# Antibody Fv variants against the transcriptional regulator ImmR

The site on ImmR, an HTH-type transcriptional regulator from Bacillota, posed a problem of mixed chemistry. Its helices and loops placed carboxylates beside lysines and a few hydrophobic side chains, so a binder had to compensate for the water it displaced from charged groups. All structures and outcomes below were predicted by computation, and none was measured.

Target sequence: MYRRIRDLREDKDLTQREMGKILNCSQRVYSNYERGDLDIPTDILIKLARFYNTTTDYILGLTDKKERQ

Starting Fv: VH: EVQLVQSGAEVKKPGASVKVSCKASGYTFTKFDIHWVRQAPGQGLEWIGGIIILIDGPYYRRKFQGRVTMTADTSTSTVYMELSSLRSEDTAVYYCARTGEGGGGSAMVGAYWGQGTLVTVSS VL: DVQVTQSPSSLSASVGDRVTITCRSSQSLLGQSGFQALSWYLHKPGKAPQLLIYDASNRASGVPDRFSGSGSGTDFTLTISSLQPEDFATYYCLQYGRRPYTFGQGTKVEIK

Co-folded model of the target and the binder:
Amino acid sequence: MYRRIRDLREDKDLTQREMGKILNCSQRVYSNYERGDLDIPTDILIKLARFYNTTTDYILGLTDKKERQ
Amino acid sequence: EVQLVQSGAEVKKPGASVKVSCKASGYTFTKFDIHWVRQAPGQGLEWIGGIIILIDGPYYRRKFQGRVTMTADTSTSTVYMELSSLRSEDTAVYYCARTGEGGGGSAMVGAYWGQGTLVTVSS
Amino acid sequence: DVQVTQSPSSLSASVGDRVTITCRSSQSLLGQSGFQALSWYLHKPGKAPQLLIYDASNRASGVPDRFSGSGSGTDFTLTISSLQPEDFATYYCLQYGRRPYTFGQGTKVEIK
């Protein structure tokens, strides 16, 4: 379960359908990324980090620092 | 330099529509959302809605649903807000406002503002 | 819908005074990632609103140090430590944690 990408989405009050549109994937595929039922491709991780103005390390739980440096 | 430049003042009759433009410059247009806020004479600020530019995805305060349409034209970096079935209580200054660069899940509004557009609805 | 209520609706103050304005939310604005979706604006007639504080306590770029925001959950405060002549304006809070976003009713700060 990728708790941070769910948290980031909910904090912006975005729906999973809206995230699917942003990432050019279905709502179902996006939901699977959030739950950890699918591995997130590297290009999707990069898109998420750019979209939320954060780092891939933050999304993956390798740092608690949300801001880009 | 980030700039949001709005279209000029409008005078409309009740029942008409108005379309206000907000032209953005100085940043990557699709990276940030645009929100619309109005202030009627003697009143406070009122949020109308916003649009996720990247996906052309608008969302509105319920009281405006059915009367407001927000669209974006990425080729001209311009957002439009159209308000239909105008009433006298729609007389207000209308502002567009861009979100900021807050990290993580921040969705802060109004890091940058347009100059405002006065819409007057009179019989 | 989340409602936010400001207090007071107006106040009179002198240059140099410490001014405190409060904003209370009907629901917690604490986000899942720890930020608080509450911002403060300054608004003068004939001008666009100006962002002062975002995420409850972060000063926007170019905003003087005399402005500070604090608070958590449902109770938030904007403080002006030493009021300056250019600070006579109406102040608004905005919650942006849940759609629809909602402004407080405003607090007019007038010169005494």
């Amino acid at each position: 379960m990728y708790r941070r990408i769910r948290d980031l989405r909910e904090d912006k009050d975005l729906t999973q359908r809206e995230m699917g549109k942003i990432l050019n994937c279905s709502q179902r595929v996006y939901s699977n990324y959030e739950r950890g039922d699918l591995d997130i491709p590297t290009d999707i991780l990069i898109k998420l980090a750019r979209f939320y103005n954060t780092t891939t390390d933050y999304i993956l739980g390798l740092t608690d620092k949300k801001e880009r440096q | 330099e980030v700039q949001l430049v709005q279209s000029g003042a409008e005078v409309k009759k009740p029942g008409a529509s108005v379309k206000v433009s907000c032209k953005a410059s100085g940043y990557t247009f699709t990276k940030f959302d645009i929100h619309w806020v109005r202030q009627a004479p003697g009143q406070g600020l009122e949020w109308i809605g916003g649009i996720i530019i990247l996906i052309d995805g608008p969302y509105y305060r319920r009281k405006f649903q059915g009367r407001v349409t927000m669209t974006a034209d990425t080729s001209t970096s311009t957002v439009y807000m159209e308000l239909s079935s105008l009433r006298s209580e729609d007389t207000a200054v209308y502002y567009c406002a861009r979100t900021g660069e807050g990290g993580g899940g921040s969705a802060m509004v109004g890091a940058y503002w347009g100059q405002g557009t006065l819409v007057t609805v009179s019989s | 819908d989340v409602q936010v209520t400001q207090s007071p609706s107006s106040l009179s103050a002198s240059v140099g005074d410490r001014v405190t304005i409060t904003c209370r939310s009907s629901q917690s604005l604490l986000g899942q990632s720890g930020f608080q979706a509450l911002s403060w604006y300054l608004h003068k007639p004939g001008k666009a609103p100006q962002l002062l504080i975002y995420d409850a306590s972060n000063r926007a770029s170019g905003v003087p140090d005399r402005f500070s925001g604090s608070g958590s959950g449902t109770d938030f405060t904007l403080t002006i430590s030493s009021l300056q002549p250019e600070d006579f304006a109406t102040y608004y809070c905005l919650q942006y944690g849940r759609r629809p976003y909602t402004f407080g009713q405003g607090t007019k700060v007038e010169i005494k």

Binder residues carry H: (heavy chain) or L: (light chain), and target residues have no prefix. Numbering is sequential along each chain.

In the starting model, H:Leu54 and H:Ile55 of CDR-H2 lay against the target helix bearing Ile22. CDR-L1 met Asp7 and Asp11, while L:Arg99 of CDR-L3 engaged Asp13 and Glu18. Each candidate was built on and compared with the reference, the best design up to that point.

## 1. H:Glu101→Gln

The swap H:Glu101→Gln was predicted to leave the Fv a weaker binder. The CDR-H3 glutamate had only grazed Asn53, and the variant could not be placed reliably on the target. So marginal a contact did not explain the loss.

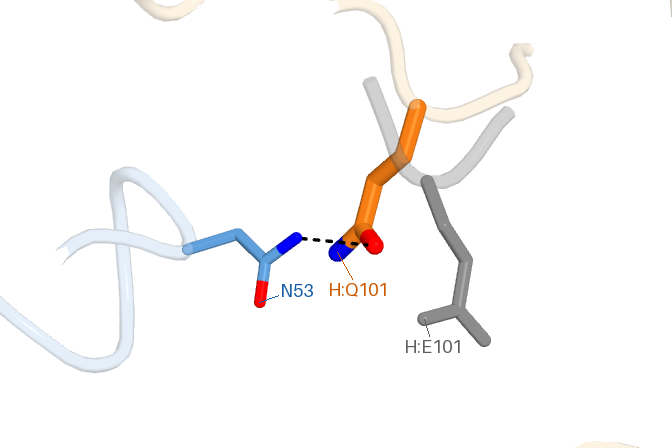
H:Glu101→Gln near Asn53, with the old side chain in gray, the new one in orange and the target residue in blue. Each close-up shows one of several predicted models, with close polar atoms joined by dashes; the text goes by what most predictions agree on, which may be fewer bonds.

## 2. L:Ser33→Glu

With L:Ser33→Glu introduced, the predicted affinity fell. This CDR-L1 serine had hydrogen-bonded to Asp11 through its hydroxyl, and to Asp11 and Lys66 through its backbone. The variant had no dependable pose, plausibly because a larger, negative side chain replaced a hydrogen-bond donor beside a carboxylate.

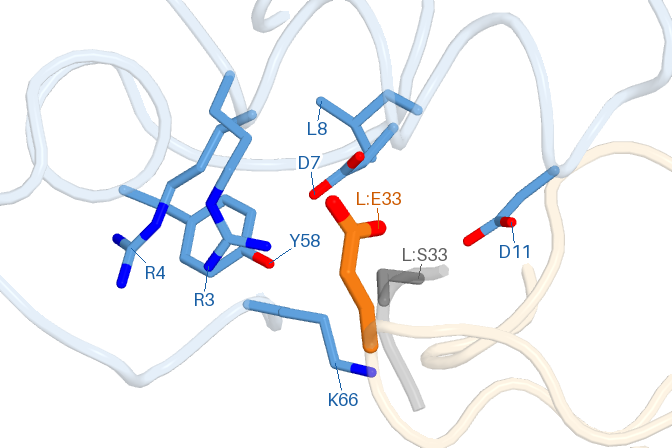
L:Ser33→Glu laid onto the reference pose, among target residues including Asp7, Asp11 and Lys66.

## 3. H:Ile55→Leu and H:Glu101→Asp

For the candidate carrying H:Ile55→Leu and H:Glu101→Asp, modelled association was disfavored relative to the reference. The isoleucine had rested against Glu18, Lys21 and Ile22, while the glutamate lay at the margin near Asn53. Both swaps preserved chemical character, yet the binding mode became uncertain. Side-chain shape or reach may have mattered, but neither swap was tested alone.

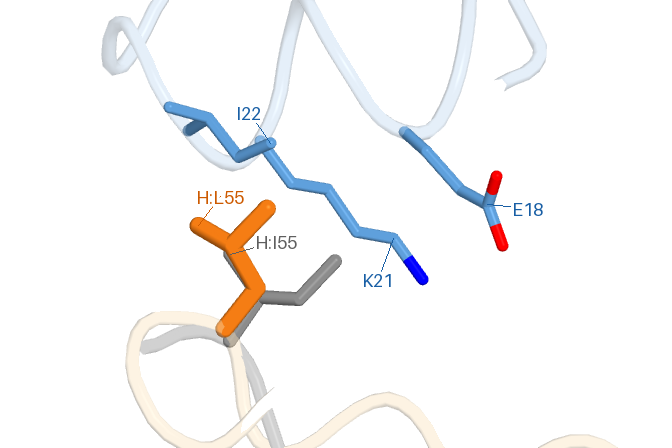
H:Ile55→Leu superimposed on the reference pose beside Glu18, Lys21 and Ile22.

## 4. H:Ile55→Thr and H:Gly104→Ile

Together, H:Ile55→Thr and H:Gly104→Ile gave a weaker predicted binder, with no well-defined complex. Threonine offered less nonpolar surface to Glu18, Lys21 and Ile22, and isoleucine added bulk where a flexible CDR-H3 glycine had skimmed Lys66. Either change could have been responsible.

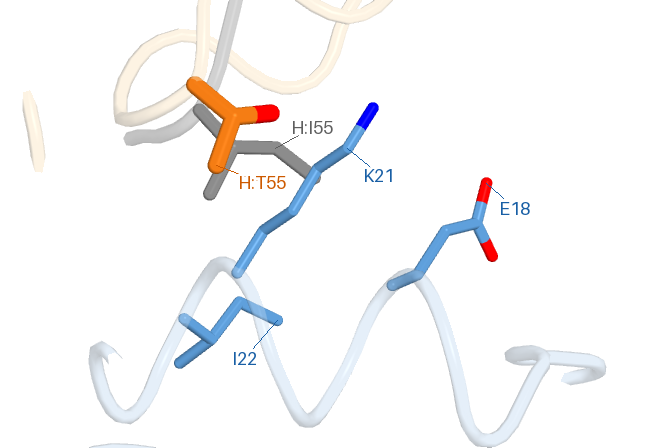
H:Ile55→Thr laid onto the reference pose, with Glu18, Lys21 and Ile22.

## 5. H:Leu54→Trp

With H:Leu54→Trp in place, computed affinity declined. Leucine had made a hydrophobic contact with Ile22, whereas the tryptophan variant found no convincing placement. The indole was perhaps too large for this spot on the helix, and the starting design remained the reference.

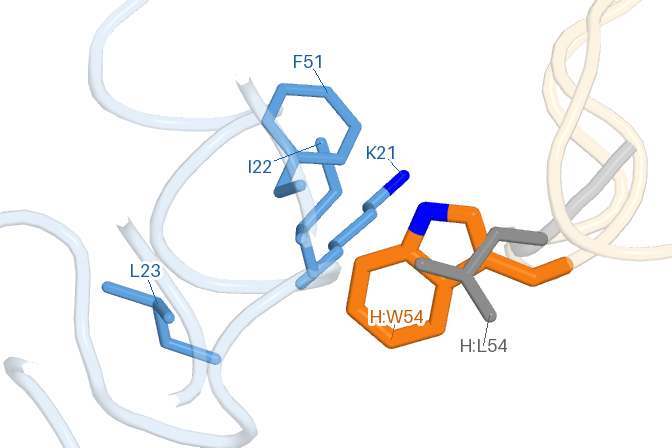
H:Leu54→Trp overlaid on the reference pose near Lys21, Ile22, Leu23 and Phe51.

## 6. L:Gly31→Lys

For the candidate carrying L:Gly31→Lys, predicted association was strongly favored over the reference. Glycine had scarcely reached Asp11, but lysine packed against it and hydrogen-bonded to the Glu10 backbone. Elsewhere, L:Tyr101 gained a hydrogen bond to Asp13. A long, positive side chain probably suited this acidic stretch, supplying both contact surface and a donor. The swap was carried forward.

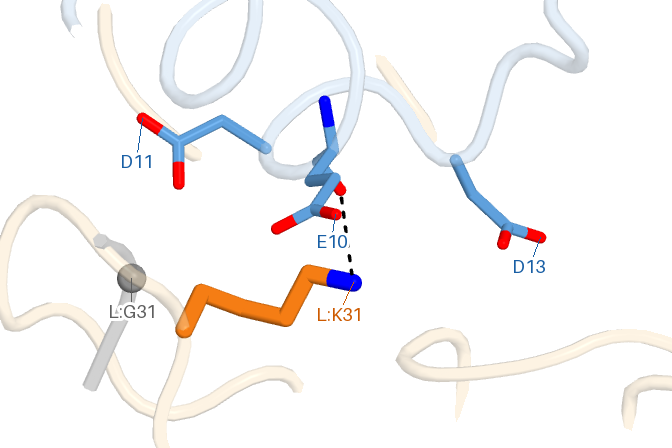
L:Gly31→Lys beside Glu10, Asp11 and Asp13.

## 7. L:Gly97→Asn and L:Arg99→Asp

Combining L:Gly97→Asn with L:Arg99→Asp was predicted to make a far weaker binder. The glycine had only brushed Asp13, but the arginine had hydrogen-bonded to it and formed salt bridges with Asp13 and Glu18. No reliable pose emerged. Charge reversal beside those carboxylates was a plausible cause, although the pairing left each swap's share unresolved.

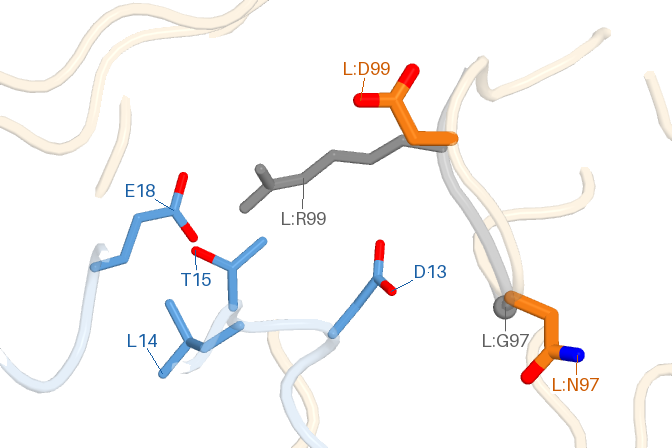
L:Arg99→Asp and L:Gly97→Asn laid onto the reference pose near Asp13, Leu14, Thr15 and Glu18.

## 8. H:Ile52→Pro

With H:Ile52→Pro introduced, the expected affinity fell sharply. In the reference, this isoleucine leaned on Glu18, while the variant's position on the target was uncertain. Proline may have both removed that packing and distorted the CDR-H2 backbone.

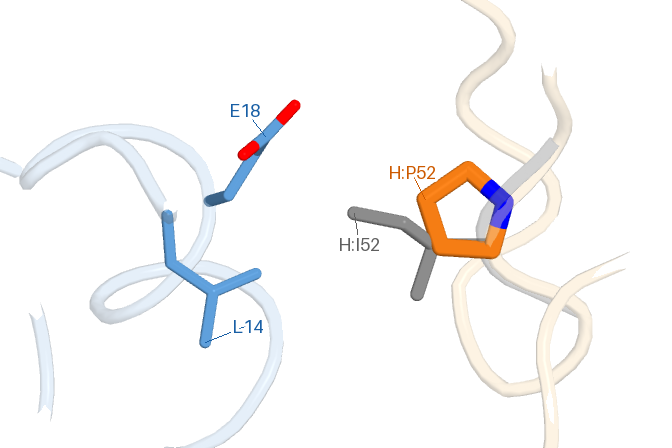
H:Ile52→Pro superimposed on the reference pose beside Leu14 and Glu18.

## 9. L:Arg99→Val

For the candidate bearing L:Arg99→Val, computed association was heavily disfavored. Valine could not reproduce the arginine's salt bridges to Asp13 and Glu18, and the complex was poorly defined. Losing the arginine was thus costly even without charge reversal, which suggested that its reach and positive charge anchored CDR-L3.

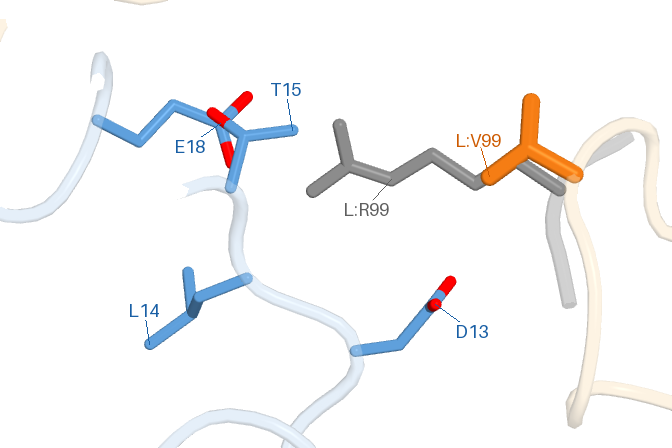
L:Arg99→Val overlaid on the reference pose, with Asp13, Leu14, Thr15 and Glu18.

## 10. L:Phe35→Lys

The swap L:Phe35→Lys left a weaker predicted binder. Lysine kept the ring's contact with Asp11 and added a salt bridge to it, but sat close to the like-charged Lys66. H:Ile52 gained packing against Leu14, and L:Lys31 a hydrogen bond to the Asp11 backbone. However, L:Gln32 lost contact with Asp7, and the backbones of L:Gln32 and L:Ser33 lost their hydrogen bonds to Asp11. Repulsion and a less well seated CDR-L1 apparently outweighed the gains.

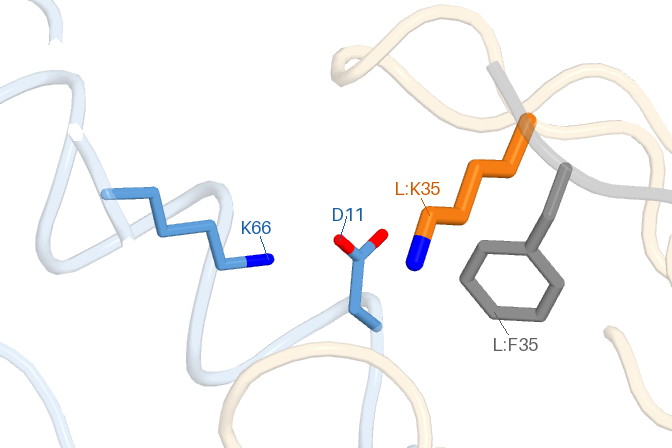
L:Phe35→Lys with Asp11 and Lys66.

## 11. L:Phe35→Gln

With L:Phe35→Gln in place, modelled affinity dropped. Glutamine made no lasting contact where phenylalanine had covered Asp11, although H:Ser106 gained a main-chain hydrogen bond with that residue's backbone. Taken with the lysine result, this suggested that the ring supplied packing that flexible polar side chains could not match.

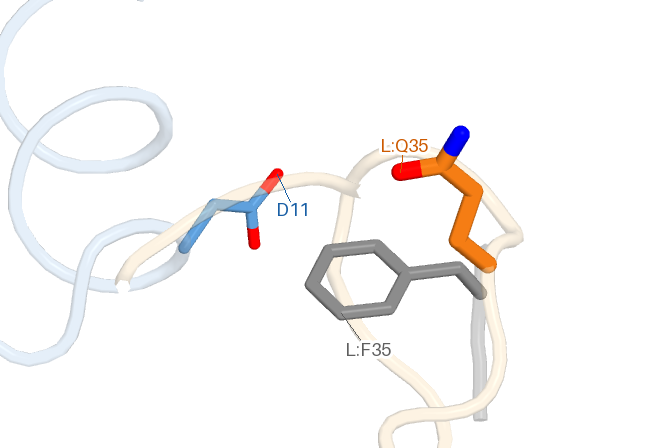
L:Phe35→Gln near Asp11.

## 12. L:Arg98→Tyr

For the candidate carrying L:Arg98→Tyr, predicted association was less favorable than for the reference. Both side chains made only glancing contact with Asp13, so the contacts did not explain the result. Removing a positive charge near an acidic surface may have contributed.

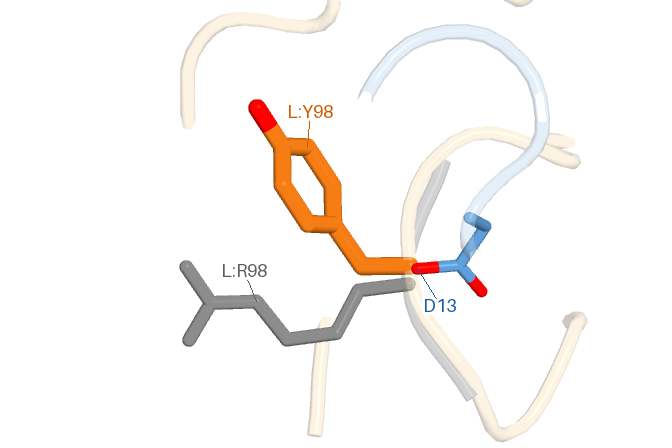
L:Arg98→Tyr near Asp13.

## 13. H:Leu54→Thr

The swap H:Leu54→Thr was computed to weaken binding. In the current reference, leucine nestled against Ile22 and Phe51, whereas threonine hardly reached Ile22. Since tryptophan had also fared worse, this hydrophobic patch seemed to prefer a nonpolar side chain of intermediate size.

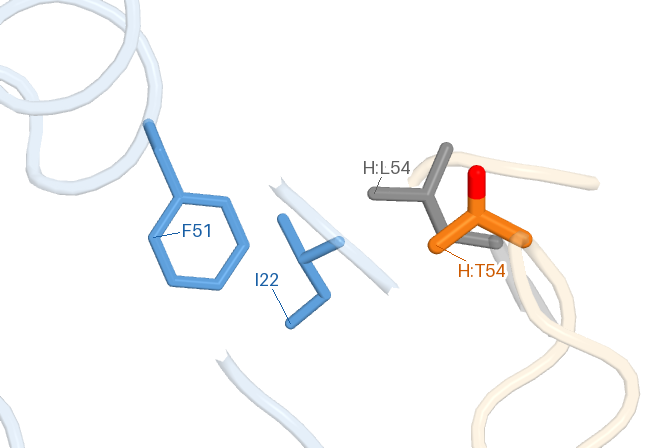
H:Leu54→Thr with Ile22 and Phe51.

## 14. H:Ile55→Gln and L:Ser33→Arg

With H:Ile55→Gln and L:Ser33→Arg introduced, predicted affinity fell steeply. The original residues had supplied packing against Glu18, Lys21 and Ile22 and hydrogen bonds to Asp11, respectively, and the variant gave no trustworthy pose. Glutamine may have been too polar, or arginine too bulky despite its complementary charge. The effects could not be separated.

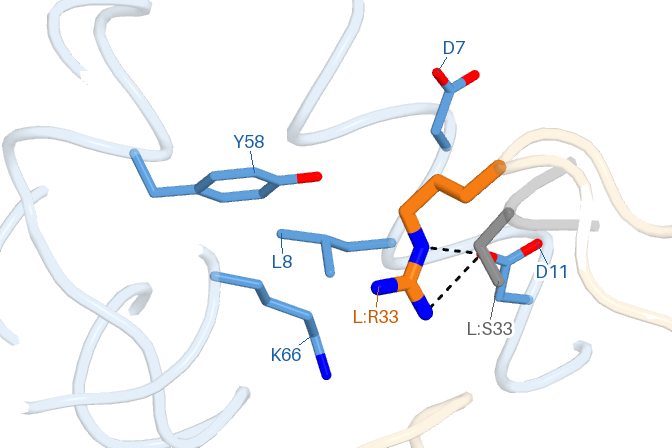
L:Ser33→Arg among Asp7, Leu8, Asp11, Tyr58 and Lys66.

## 15. H:Ala107→His and L:Gly97→Tyr

For the candidate carrying H:Ala107→His and L:Gly97→Tyr, modelled association was favored over the reference. In CDR-H3, histidine retained alanine's packing against Lys12 and added a hydrogen bond to the Asp11 backbone. Tyrosine, like glycine, stayed at the fringe of Asp13. The new bond offered a possible explanation, but neither swap was isolated, and both were carried forward.

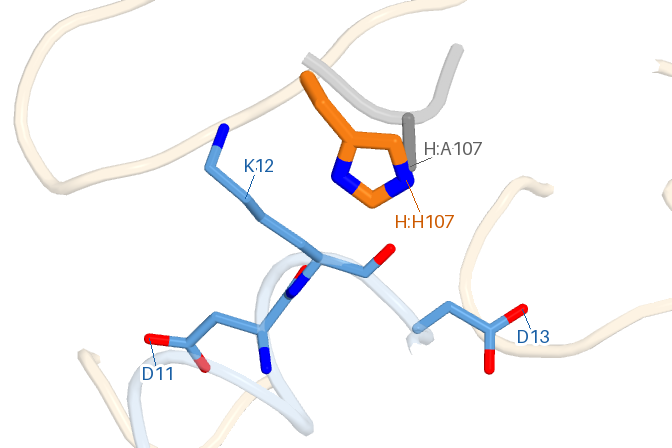
H:Ala107→His beside Asp11, Lys12 and Asp13.

## 16. H:Ile52→Asn

The swap H:Ile52→Asn produced a much weaker predicted binder. Isoleucine had lain against Leu14 and Glu18, while asparagine held no persistent contact. As proline had also been very costly, the simplest inference was that this position needed isoleucine's nonpolar bulk.

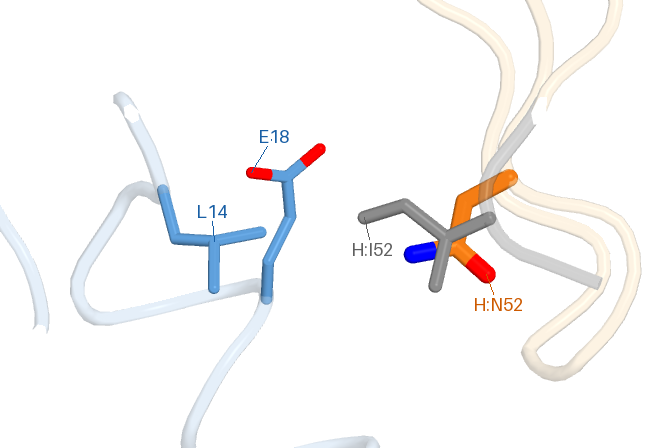
H:Ile52→Asn with Leu14 and Glu18.

## 17. L:Gln32→Pro

With L:Gln32→Pro introduced, the computed affinity rose. Glutamine had packed against Asp7, and proline extended that contact to Glu10. Its compact ring probably fitted the helix surface and may also have stiffened CDR-L1 in a suitable shape. This candidate became the reference.

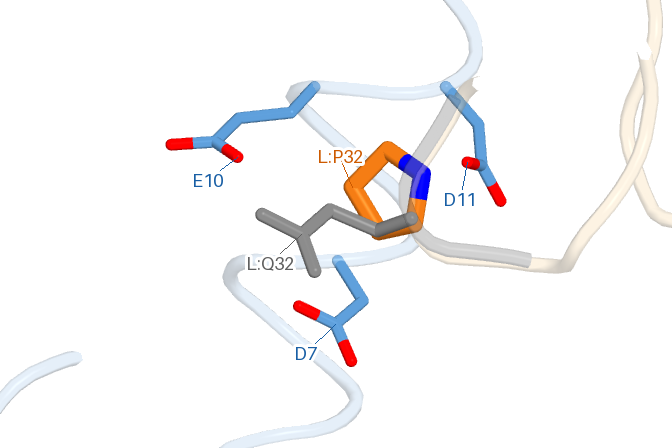
L:Gln32→Pro beside Asp7, Glu10 and Asp11.

## 18. L:Lys31→His

For the candidate bearing L:Lys31→His, predicted association was strongly disfavored. Lysine had hydrogen-bonded to the Glu10 backbone and stretched along Glu10 and Asp11, whereas the variant had no clear binding mode. Histidine, shorter and mostly neutral, presumably lacked the necessary reach and charge, as glycine had. Lysine was retained.

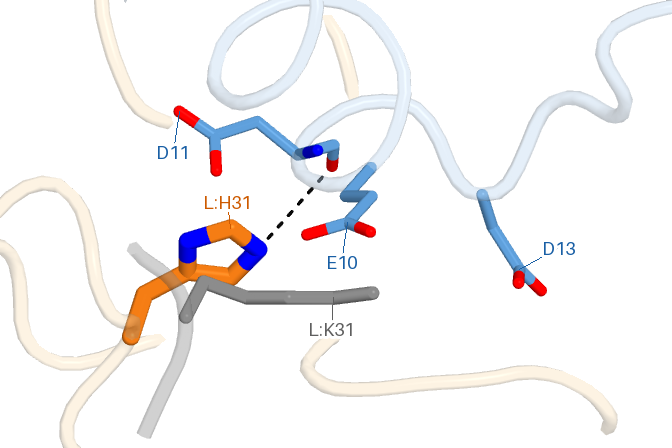
L:Lys31→His near Glu10, Asp11 and Asp13.

## The best design and what the target favored

Candidate 17 was the best overall, combining L:Gly31→Lys, L:Gln32→Pro, L:Gly97→Tyr and H:Ala107→His. It was predicted to bind far better than the starting Fv, and its interface was modelled with confidence.

Final Fv: VH: EVQLVQSGAEVKKPGASVKVSCKASGYTFTKFDIHWVRQAPGQGLEWIGGIIILIDGPYYRRKFQGRVTMTADTSTSTVYMELSSLRSEDTAVYYCARTGEGGGGSHMVGAYWGQGTLVTVSS VL: DVQVTQSPSSLSASVGDRVTITCRSSQSLLKPSGFQALSWYLHKPGKAPQLLIYDASNRASGVPDRFSGSGSGTDFTLTISSLQPEDFATYYCLQYYRRPYTFGQGTKVEIK

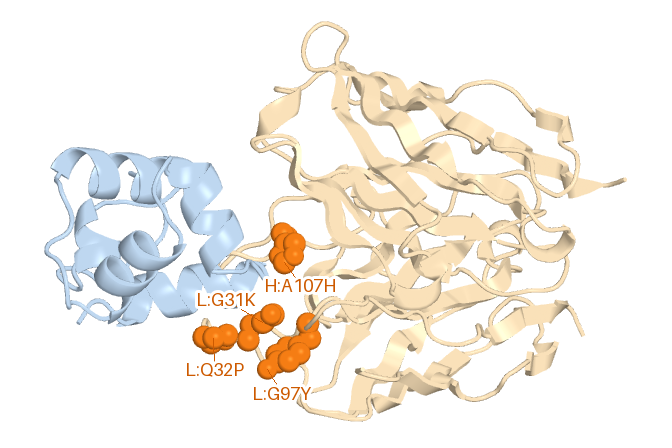
The whole final complex, with the target in pale blue, the binder in pale orange and side chains that differ from the start as orange spheres.

Along the acidic surface, the predictions favored long, positive side chains at particular positions: L:Lys31 against Glu10 and Asp11, and L:Arg99 bridging Asp13 and Glu18. Around them they favored a compact ring at L:Pro32, a small hydrogen-bonding residue at L:Ser33 and an aromatic ring at L:Phe35. Further hydrogen bonds linked L:Tyr101 to Asp13, the H:Gly104 backbone to Lys66, and H:His107 to the target backbone, at Lys12 in the final model. The histidine was tested only together with L:Tyr97.

In CDR-H2, the predictions favored medium-sized aliphatic side chains: H:Ile52 against Glu18, and H:Leu54 against Ile22 and Phe51. H:Ile55 covered Glu18, Lys21 and Ile22, though it was varied only in paired swaps.

The predictions argued against shortening and neutralizing L:Lys31 or L:Arg99, putting an acid in place of L:Ser33, and introducing polar, oversized or proline residues at the CDR-H2 contacts. They also disfavored the swaps tried at H:Glu101 and L:Arg98, despite the sparse contacts there. Positive charge alone was not enough: lysine in place of L:Phe35, close to the target's Lys66, lowered predicted affinity even though it formed a salt bridge.